User: How does a nanobody grip a site where greasy side chains lie among charged ones, along an exposed strand and neighbouring helices? The target is a PqqD family protein from Calditrichota.

Target sequence: MAATHEQRGRSFLAQRPQWNRKWEKGENGLTVILVPKFGNHLLGRWLMARLRNPYYRLRLDEIGSFVWEHCSGDLSVQEIGARLGQRFGDTVEPVYERLDLFLRSLERSKSIVWR

Starting nanobody: QVQLVESGGGLVQAGGSLRLSCAASGRTSSTYIMGWFRQAPGKEREIVGAINSFDGSTYYADSVRGRVTISRDYAQNTVYLQMNSLKPEDTAVYYCAALEFLGSPGNVEPELYDYWGQGTQVTVSS

Predicted structure:
């Protein structure tokens, strides 16, 4: 029960994470987020077009993939956490602390934005 | 907010064994993947293996498969790399790294990892 908070604005639970990166399904059906090696400015786009492998592949596990699938921008953190707890039970407890850590990591990698 | 300190490096003869340790401190509940990387002189840093802290699943690079085991002591917040049948080509600085994502241990790119230790030297003499 650690993570207090942070006072991530007035209401972390009400924020709505939304995809900000391309992604694909891996062979096992789990999410792979495509993180560009270079930026989206003119030089970066030129380099991306020349590289054989322009992306780092960030591979999510089953729990991470489930969270990602719910980051359309339509669901609040609170709603995502409720679905996560329903799907995985005690395995994901404490749900909102772990969700906070994961979503902050996605934000740091620019994989999500907040609505 | 997570600090990683490697230990256990040293000089060992080919065919020998060595166990590296990575002690984690700080907000360790946030480290989902703990990985070991190595960098030999003149080469790029490469993954050795990784463990998912919650389900215990592991990944090992092909170059070390069958010769290494990663394990974790949750009470001590320590991850171990047991290396057996060491070869001169295993000579490198070994780094512990941590990733906060709910990711699989197959995340092999160093650029994805959030926290790094300072490294410990392993030298394997022929």
């Amino acid at each position: 029960m650690a993570a207090t908070h942070e006072q991530r604005g007035r209401s972390f639970l009400a924020q709505r994470p939304q995809w900000n990166r391309k992604w694909e399904k891996g062979e096992n059906g789990l999410t792979v987020i495509l993180v560009p090696k270079f930026g989206n400015h003119l030089l970066g786009r030129w380099l991306m077009a020349r590289l054989r492998n322009p992306y780092y592949r960030l591979r999510l596990d089953e729990i991470g993939s489930f969270v990602w699938e719910h980051c359309s921008g339509d669901l609040s953190v609170q709603e995502i956490g409720a679905r996560l707890g329903q799907r995985f039970g005690d395995t994901v407890e404490p749900v909102y602390e772990r969700l906070d850590l994961f979503l902050r990591s996605l934000e740091r990698s620019k994989s999500i934005v907040w609505r | 907010q997570v600090q990683l300190v490697e230990s256990g490096g040293g000089l060992v003869q080919a065919g020998g064994s060595l166990r590296l340790s990575c002690a984690a401190s700080g907000r360790t509940s946030s480290t989902y993947i703990m990985g070991w990387f190595r960098q030999a002189p003149g080469k790029e840093r490469e993954i050795v293996g990784a463990i998912n802290s919650f389900d215990g699943s592991t990944y090992y690079a092909d170059s070390v498969r069958g010769r290494v085991t990663i394990s974790r002591d949750y009470a001590q917040n320590t991850v171990y790399l047991q290396m057996n049948s060491l070869k001169p080509e295993d000579t490198a600085v070994y780094y512990c790294a941590a990733l906060e994502f709910l990711g699989s241990p197959g995340n092999v790119e160093p650029e994805l990892y959030d926290y790094w230790g300072q490294g410990t030297q392993v030298t394997v003499s022929s």

Model: It has to cover the nonpolar surface while satisfying the polar groups it buries. Here the binder's CDR3 runs along target residues Y56 to D61 and reaches the helices carrying I63 and F102. All structures and outcomes here are computed, and none comes from an assay. Numbering is sequential along each chain, with no antibody scheme.

User: Each trial is compared with the template, the best design so far. Binder N107 in CDR3 rests on target R59 and hydrogen-bonds to its backbone. What happens to affinity with N107D?

Model: Predicted affinity falls sharply, and no reliable pose emerges. Aspartate might seem suited to a nearby arginine, but it lacks the amide donor that probably bonds to the backbone.

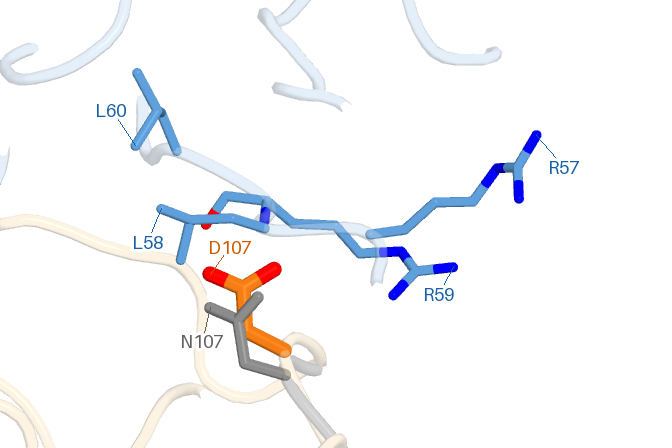
N107D on the template's pose near target R59, with the old side chain gray, the new one orange and target residues blue. These views use one predicted model apiece and draw its polar contacts as dashes; the text goes by what most predictions agree on, which may be fewer bonds.

User: Binder L112, later in CDR3, lies against target Y56 and L58. Is L112P better, worse or equivalent?

Model: A far worse binder is predicted, with no dependable placement. Proline likely shortens the hydrophobic reach and constrains the backbone.

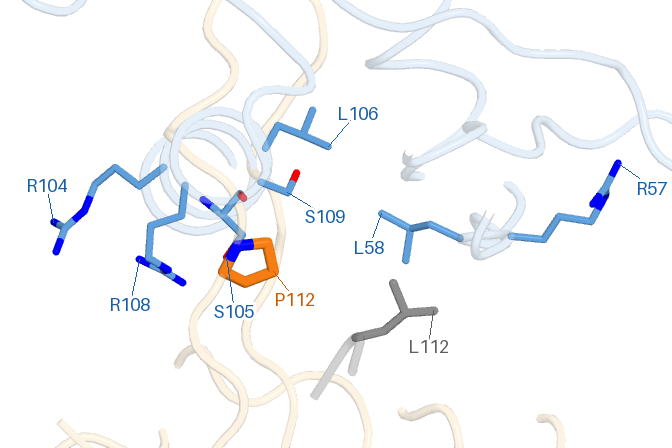
L112P laid onto the template's pose, near target L58 and R108.

User: In CDR3, F101 nestles among target L58, F102, S105 and L106, while binder S104 and N107 hydrogen-bond to the target's R59 backbone. Describe the change from F101Y, S104K and N107E together.

Model: Predicted affinity drops steeply, and the pose becomes uncertain. Losing the amide at 107 could be enough, but the substitutions cannot be separated.

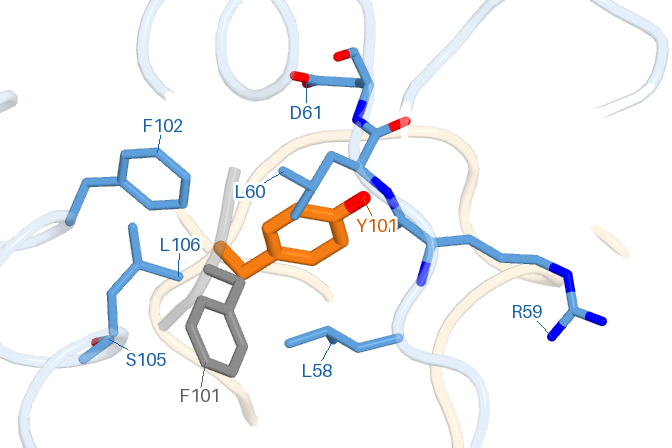
F101Y laid onto the template's pose, among target L58, F102, S105 and L106.

User: Binder L102 in CDR3 pairs its backbone with target D61 and touches target I63, G64 and F102. What does L102F do to affinity?

Model: Predicted affinity rises greatly, so this becomes the template. The ring keeps those contacts and adds target R98, probably filling the space between the helices more fully. Binder Y32 now leans on target D61, though binder E100 loses its bond to target S105 and binder L112 leaves target Y56.

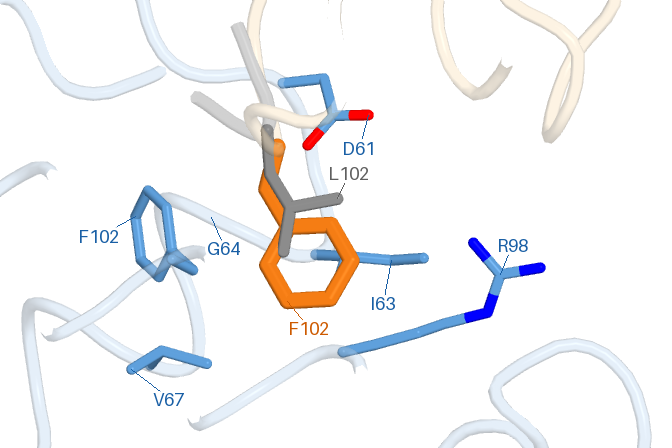
L102F among target D61, I63, G64, R98 and F102.

User: Binder P105 in CDR3 has no lasting target contact. How does P105D rate?

Model: It is a much worse binder in the prediction. Aspartate finds no partner either, and binder F101 loses target L106. The contacts explain little, but proline may help shape the loop.

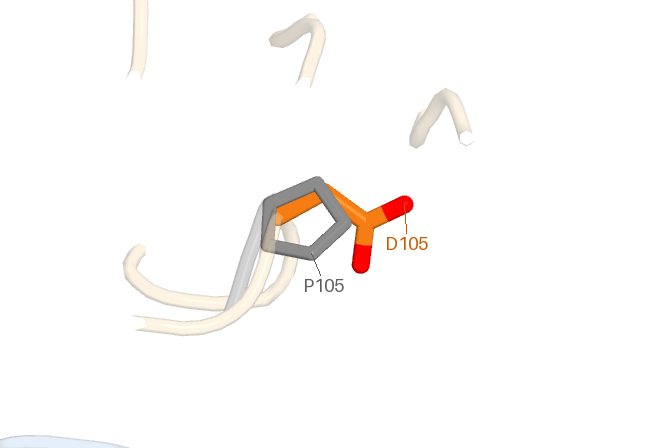
P105D, with no target residue close enough to be drawn.

User: Binder L112 now rests only on target L58. How does affinity change with L112I?

Model: Predicted affinity holds about steady, and the template stays. Isoleucine still meets target L58, suggesting that a similar aliphatic group serves, although binder F101 slips off target L106 and binder S104 stops leaning on target R59.

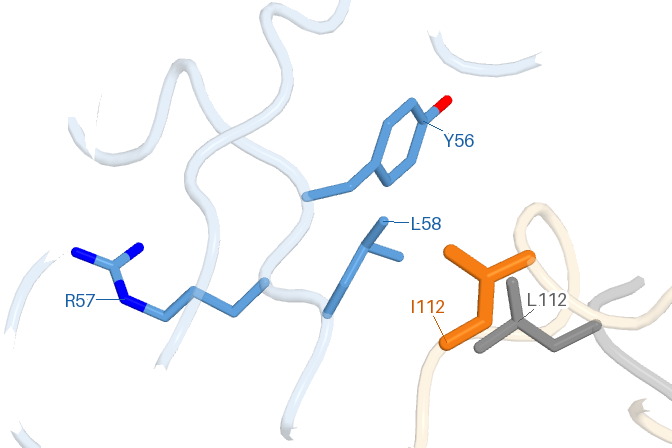
L112I beside target Y56, R57 and L58.

User: Binder F102 bonds to the target's D61 backbone and sits against target I63, G64, R98 and F102. What happens with F102Q?

Model: Computed affinity falls a long way. Glutamine touches target I63, G64 and F102 but loses R98 and the backbone bond, and binder Y32 and N52 lose contacts with target D61. A flexible amide probably fills this largely nonpolar pocket poorly.

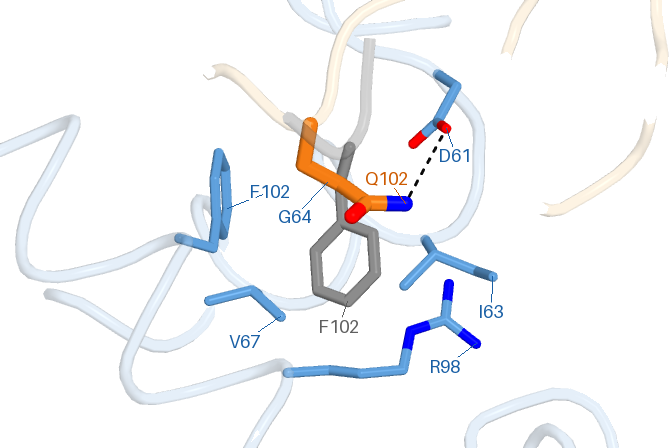
F102Q among target D61, I63, G64, R98 and F102.

User: With binder F102 in that pocket, P105 free of the target and L112 on target L58, evaluate F102L, P105D and L112I together.

Model: The prediction is a far worse binder with no settled pose. Leucine at 102 and aspartate at 105 each fare badly against the template on their own, so both probably contribute.

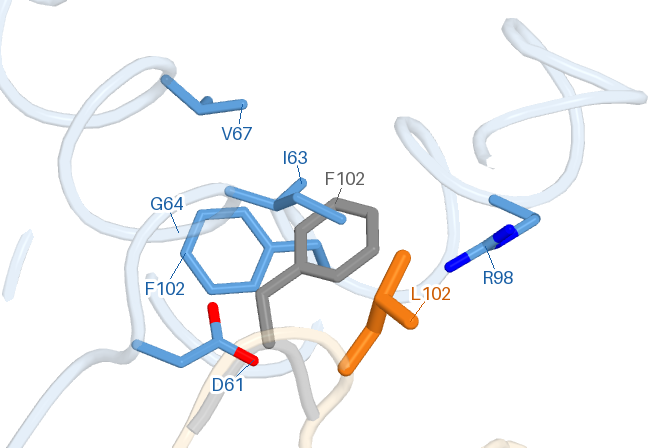
F102L among target D61, I63, G64, R98 and F102.

User: In the template, binder R27 in CDR1 forms a salt bridge with target E97. Describe the effect of R27T.

Model: Predicted affinity falls. Short, neutral threonine makes no lasting contact, and binder Y32 lets go of target D61. The missing charge pair is a plausible cause.

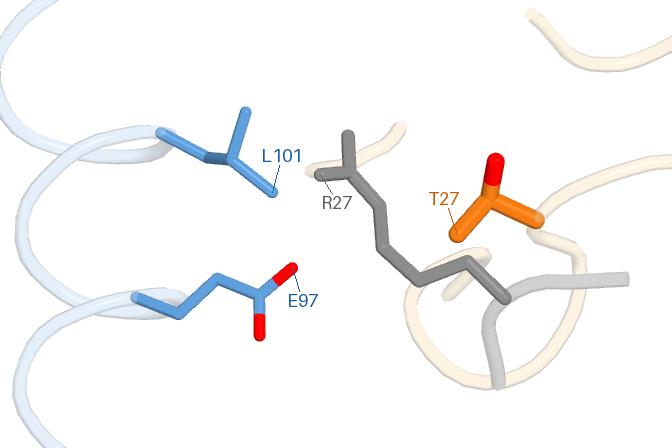
R27T near target E97 and L101.

User: In CDR3, G103 grazes target R59, L60 and D61, P105 makes no steady contact, and G106 brushes target R59. What happens to affinity with G103F, P105D and G106L?

Model: Modelled affinity stays about level, so the template is unchanged, but the pose shifts. Binder F103 takes over the pocket and the backbone bond to target D61, while binder F102 reaches target L101. Binder D105 bonds to the target's R59 backbone, and binder L106 only skims that residue. Binder Y32 and N52 lose target D61, so gains and losses may cancel. The new arrangement could explain why aspartate at 105 is tolerated here.

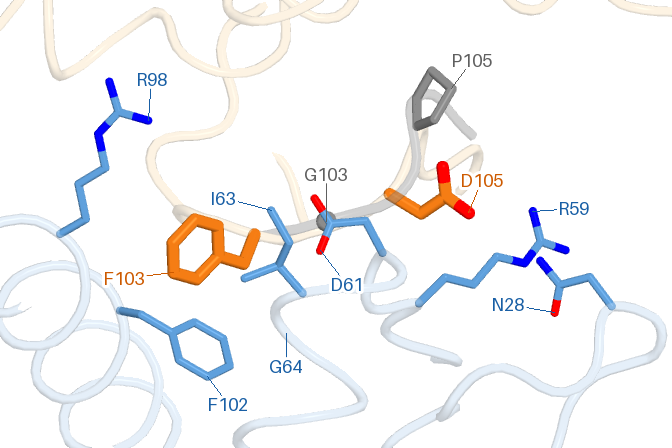
G103F and P105D near target R59, D61, I63, R98 and F102.

User: Binder F102 occupies the pocket, N107 holds target R59, and Y113 in CDR3 has no stable contact. Are F102Y, N107E and Y113V together better, worse or equivalent?

Model: Far worse, by prediction, with no trustworthy pose. Losing asparagine at 107 is again a suspect, so this says little about tyrosine in the pocket.

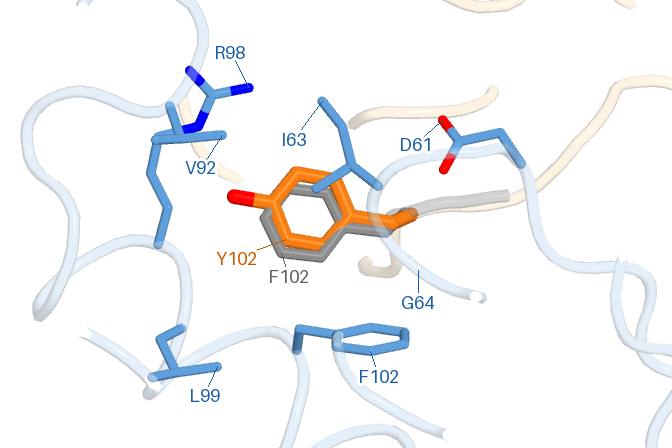
F102Y among target D61, I63, R98, L99 and F102.

User: Binder N107 still bonds to the target's R59 backbone. Describe the change from N107W.

Model: Predicted affinity plunges, and the binder cannot be placed with confidence. With aspartate and tryptophan both faring poorly, the position seems to need a small, neutral hydrogen-bonding group.

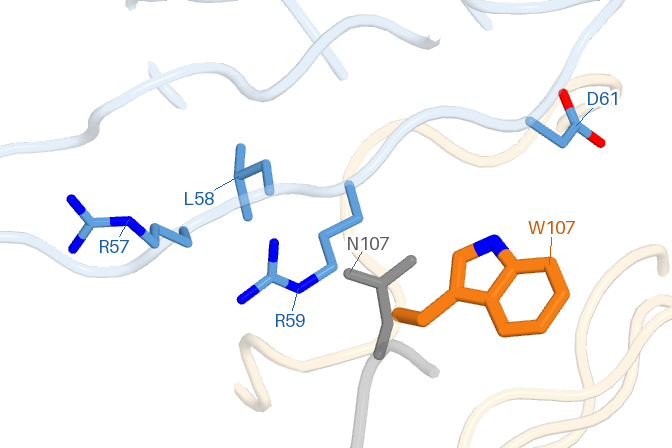
N107W laid onto the template's pose, beside target R57, L58, R59 and D61.

User: Binder R27 pairs with target E97. What does R27Y do to affinity?

Model: Affinity is expected to fall. Tyrosine finds no steady partner and binder Y32 loses target D61, although binder E109 gains a bond to the target's R57 backbone. As with threonine, the lost positive charge may be responsible.

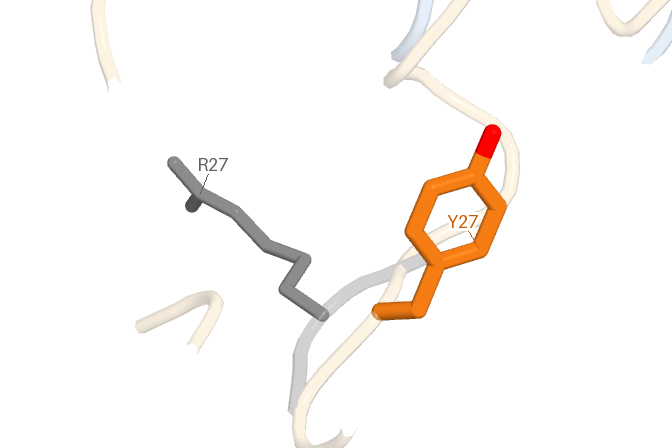
R27Y with the old binder laid onto the new pose and no target residue close enough to be drawn.

User: Binder L112 leans on target L58. Evaluate L112E.

Model: A much worse binder is predicted, without a convincing pose. A carboxylate against leucine probably gives up water and gains nothing. Of the replacements tried here, only isoleucine is tolerated.

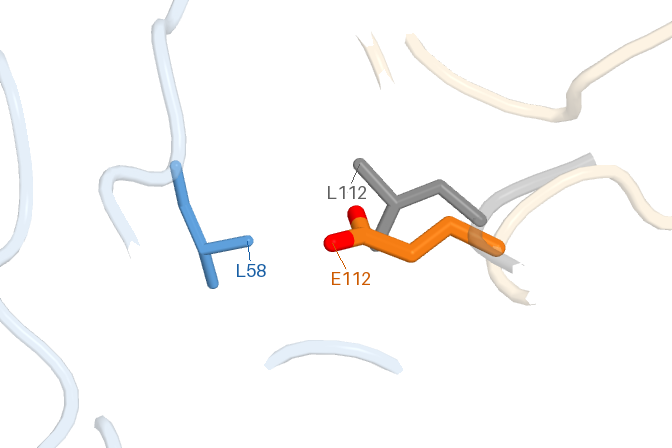
L112E laid onto the template's pose, beside target L58.

User: Binder G103 only skims target R59, L60 and D61. How does affinity change with G103F alone?

Model: Predicted affinity rises, and this becomes the template. The ring settles on target L58, L60, F102, S105 and L106, much of the patch that binder F101 covered, while F101 moves to target R98. Binder E109 bonds to the target's R57 backbone and binder L112 regains target Y56, though binder N52 loses its bond to target D61. The extra ring likely buries more nonpolar surface.

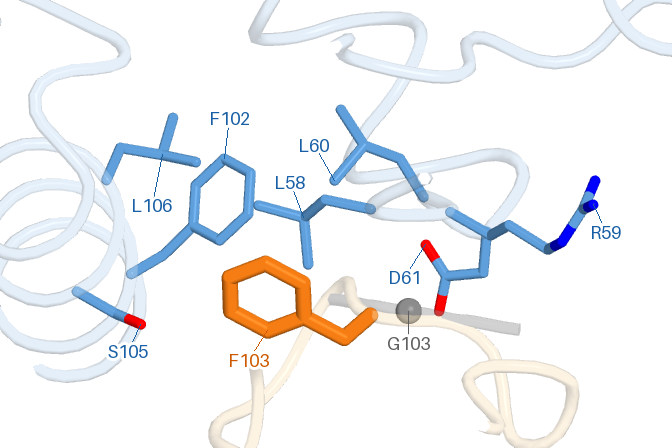
G103F among target L58, L60, F102, S105 and L106.

User: In CDR1, S29 brushes target E97 and L101, and Y32 brushes target D61. Binder D114 in CDR3 hydrogen-bonds to target S105 and forms a salt bridge with target R108. What happens with S29D, Y32A and D114T?

Model: Computed affinity rises, and all are carried into the template. Binder D29 and A32 make no lasting contact, and T114 only grazes target S105 and R108, while binder E100 picks up a salt bridge with R108. That handover may compensate, but the contacts do not explain the gain, and no single substitution can be credited.

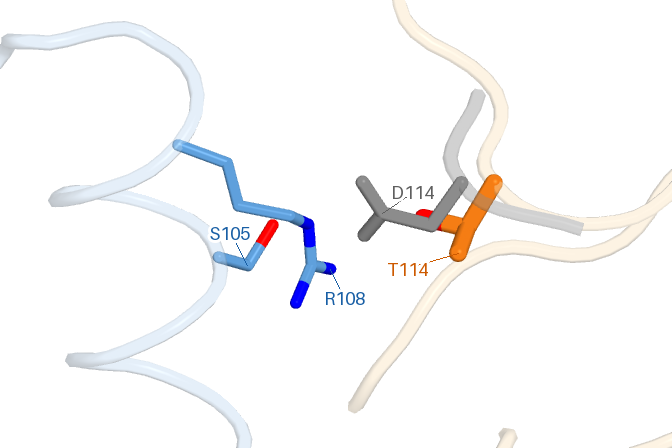
D114T beside target S105 and R108.

User: Binder F102 still bonds to target D61 and contacts target I63, G64, R98 and F102. Is F102N better, worse or equivalent?

Model: It is predicted to bind far worse. Asparagine keeps the backbone bond and the other contacts but misses target R98, as leucine and glutamine do. The ring's size and flat face therefore seem to matter beyond the backbone bond.

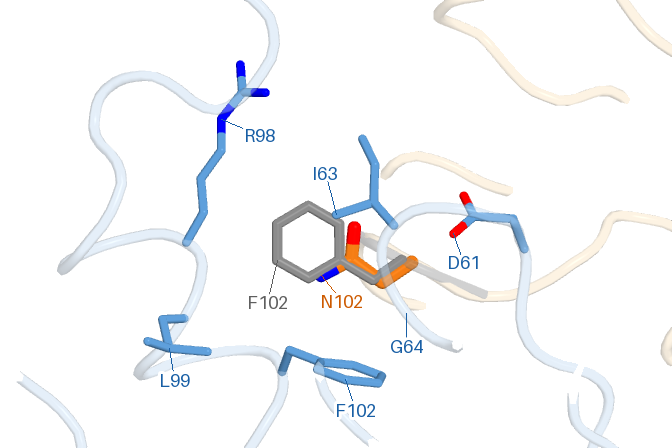
F102N among target D61, I63, G64, R98 and F102.

User: In the current template, binder R27 has no steady target contact. Describe the effect of R27K.

Model: Predicted affinity holds about steady, and the template stays. Lysine has no lasting contact either. Keeping the charge may help, or the position may simply matter less in this template.

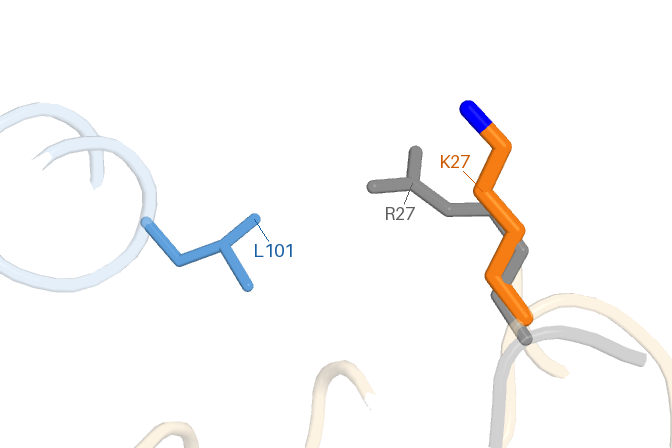
R27K near target L101.

User: Which design is best overall?

Model: The one carrying S29D, Y32A, L102F, G103F and D114T. Its modelled interface is confident, and it is predicted to bind far better than the starting nanobody.

Final sequence: QVQLVESGGGLVQAGGSLRLSCAASGRTDSTAIMGWFRQAPGKEREIVGAINSFDGSTYYADSVRGRVTISRDYAQNTVYLQMNSLKPEDTAVYYCAALEFFFSPGNVEPELYTYWGQGTQVTVSS

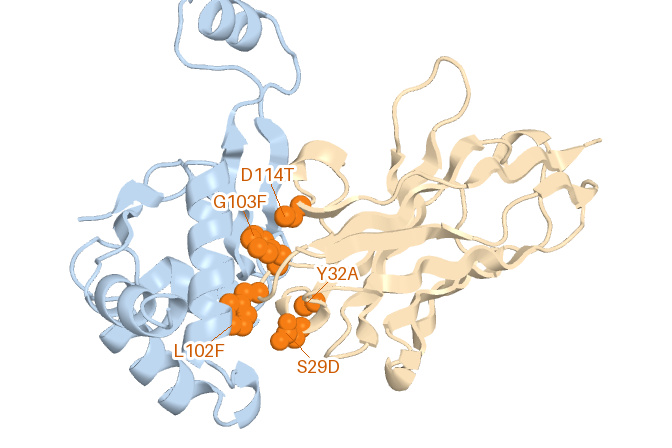
The final complex, with the target pale blue, the binder pale orange and the side chains that differ from the start as orange spheres.

User: What does this target want from a binder?

Model: The predictions favor a CDR3 that lays aromatic rings on the helices and hydrogen-bonds along the strand. Phenylalanine at binder 102 suits the pocket of target I63, G64, R98 and F102. Another at binder 103 covers target L58, L60, F102 and L106, with binder F101 alongside on target R98.

The backbones of binder 102 and 104 pair with target D61 and R59, and asparagine is favored at binder 107. Binder 112 needs an aliphatic side chain such as leucine or isoleucine against target L58. At the edges, binder E100 pairs with target R108, binder E109 and E111 rest on target Y56, and binder S30 touches target L101, though no trial changes these.

The predictions discourage smaller or amide side chains at binder 102, acids or bulk at 107, proline or glutamate at 112, and aspartate alone in place of P105. They also favor keeping a positive charge at binder 27, at least where it reaches target E97.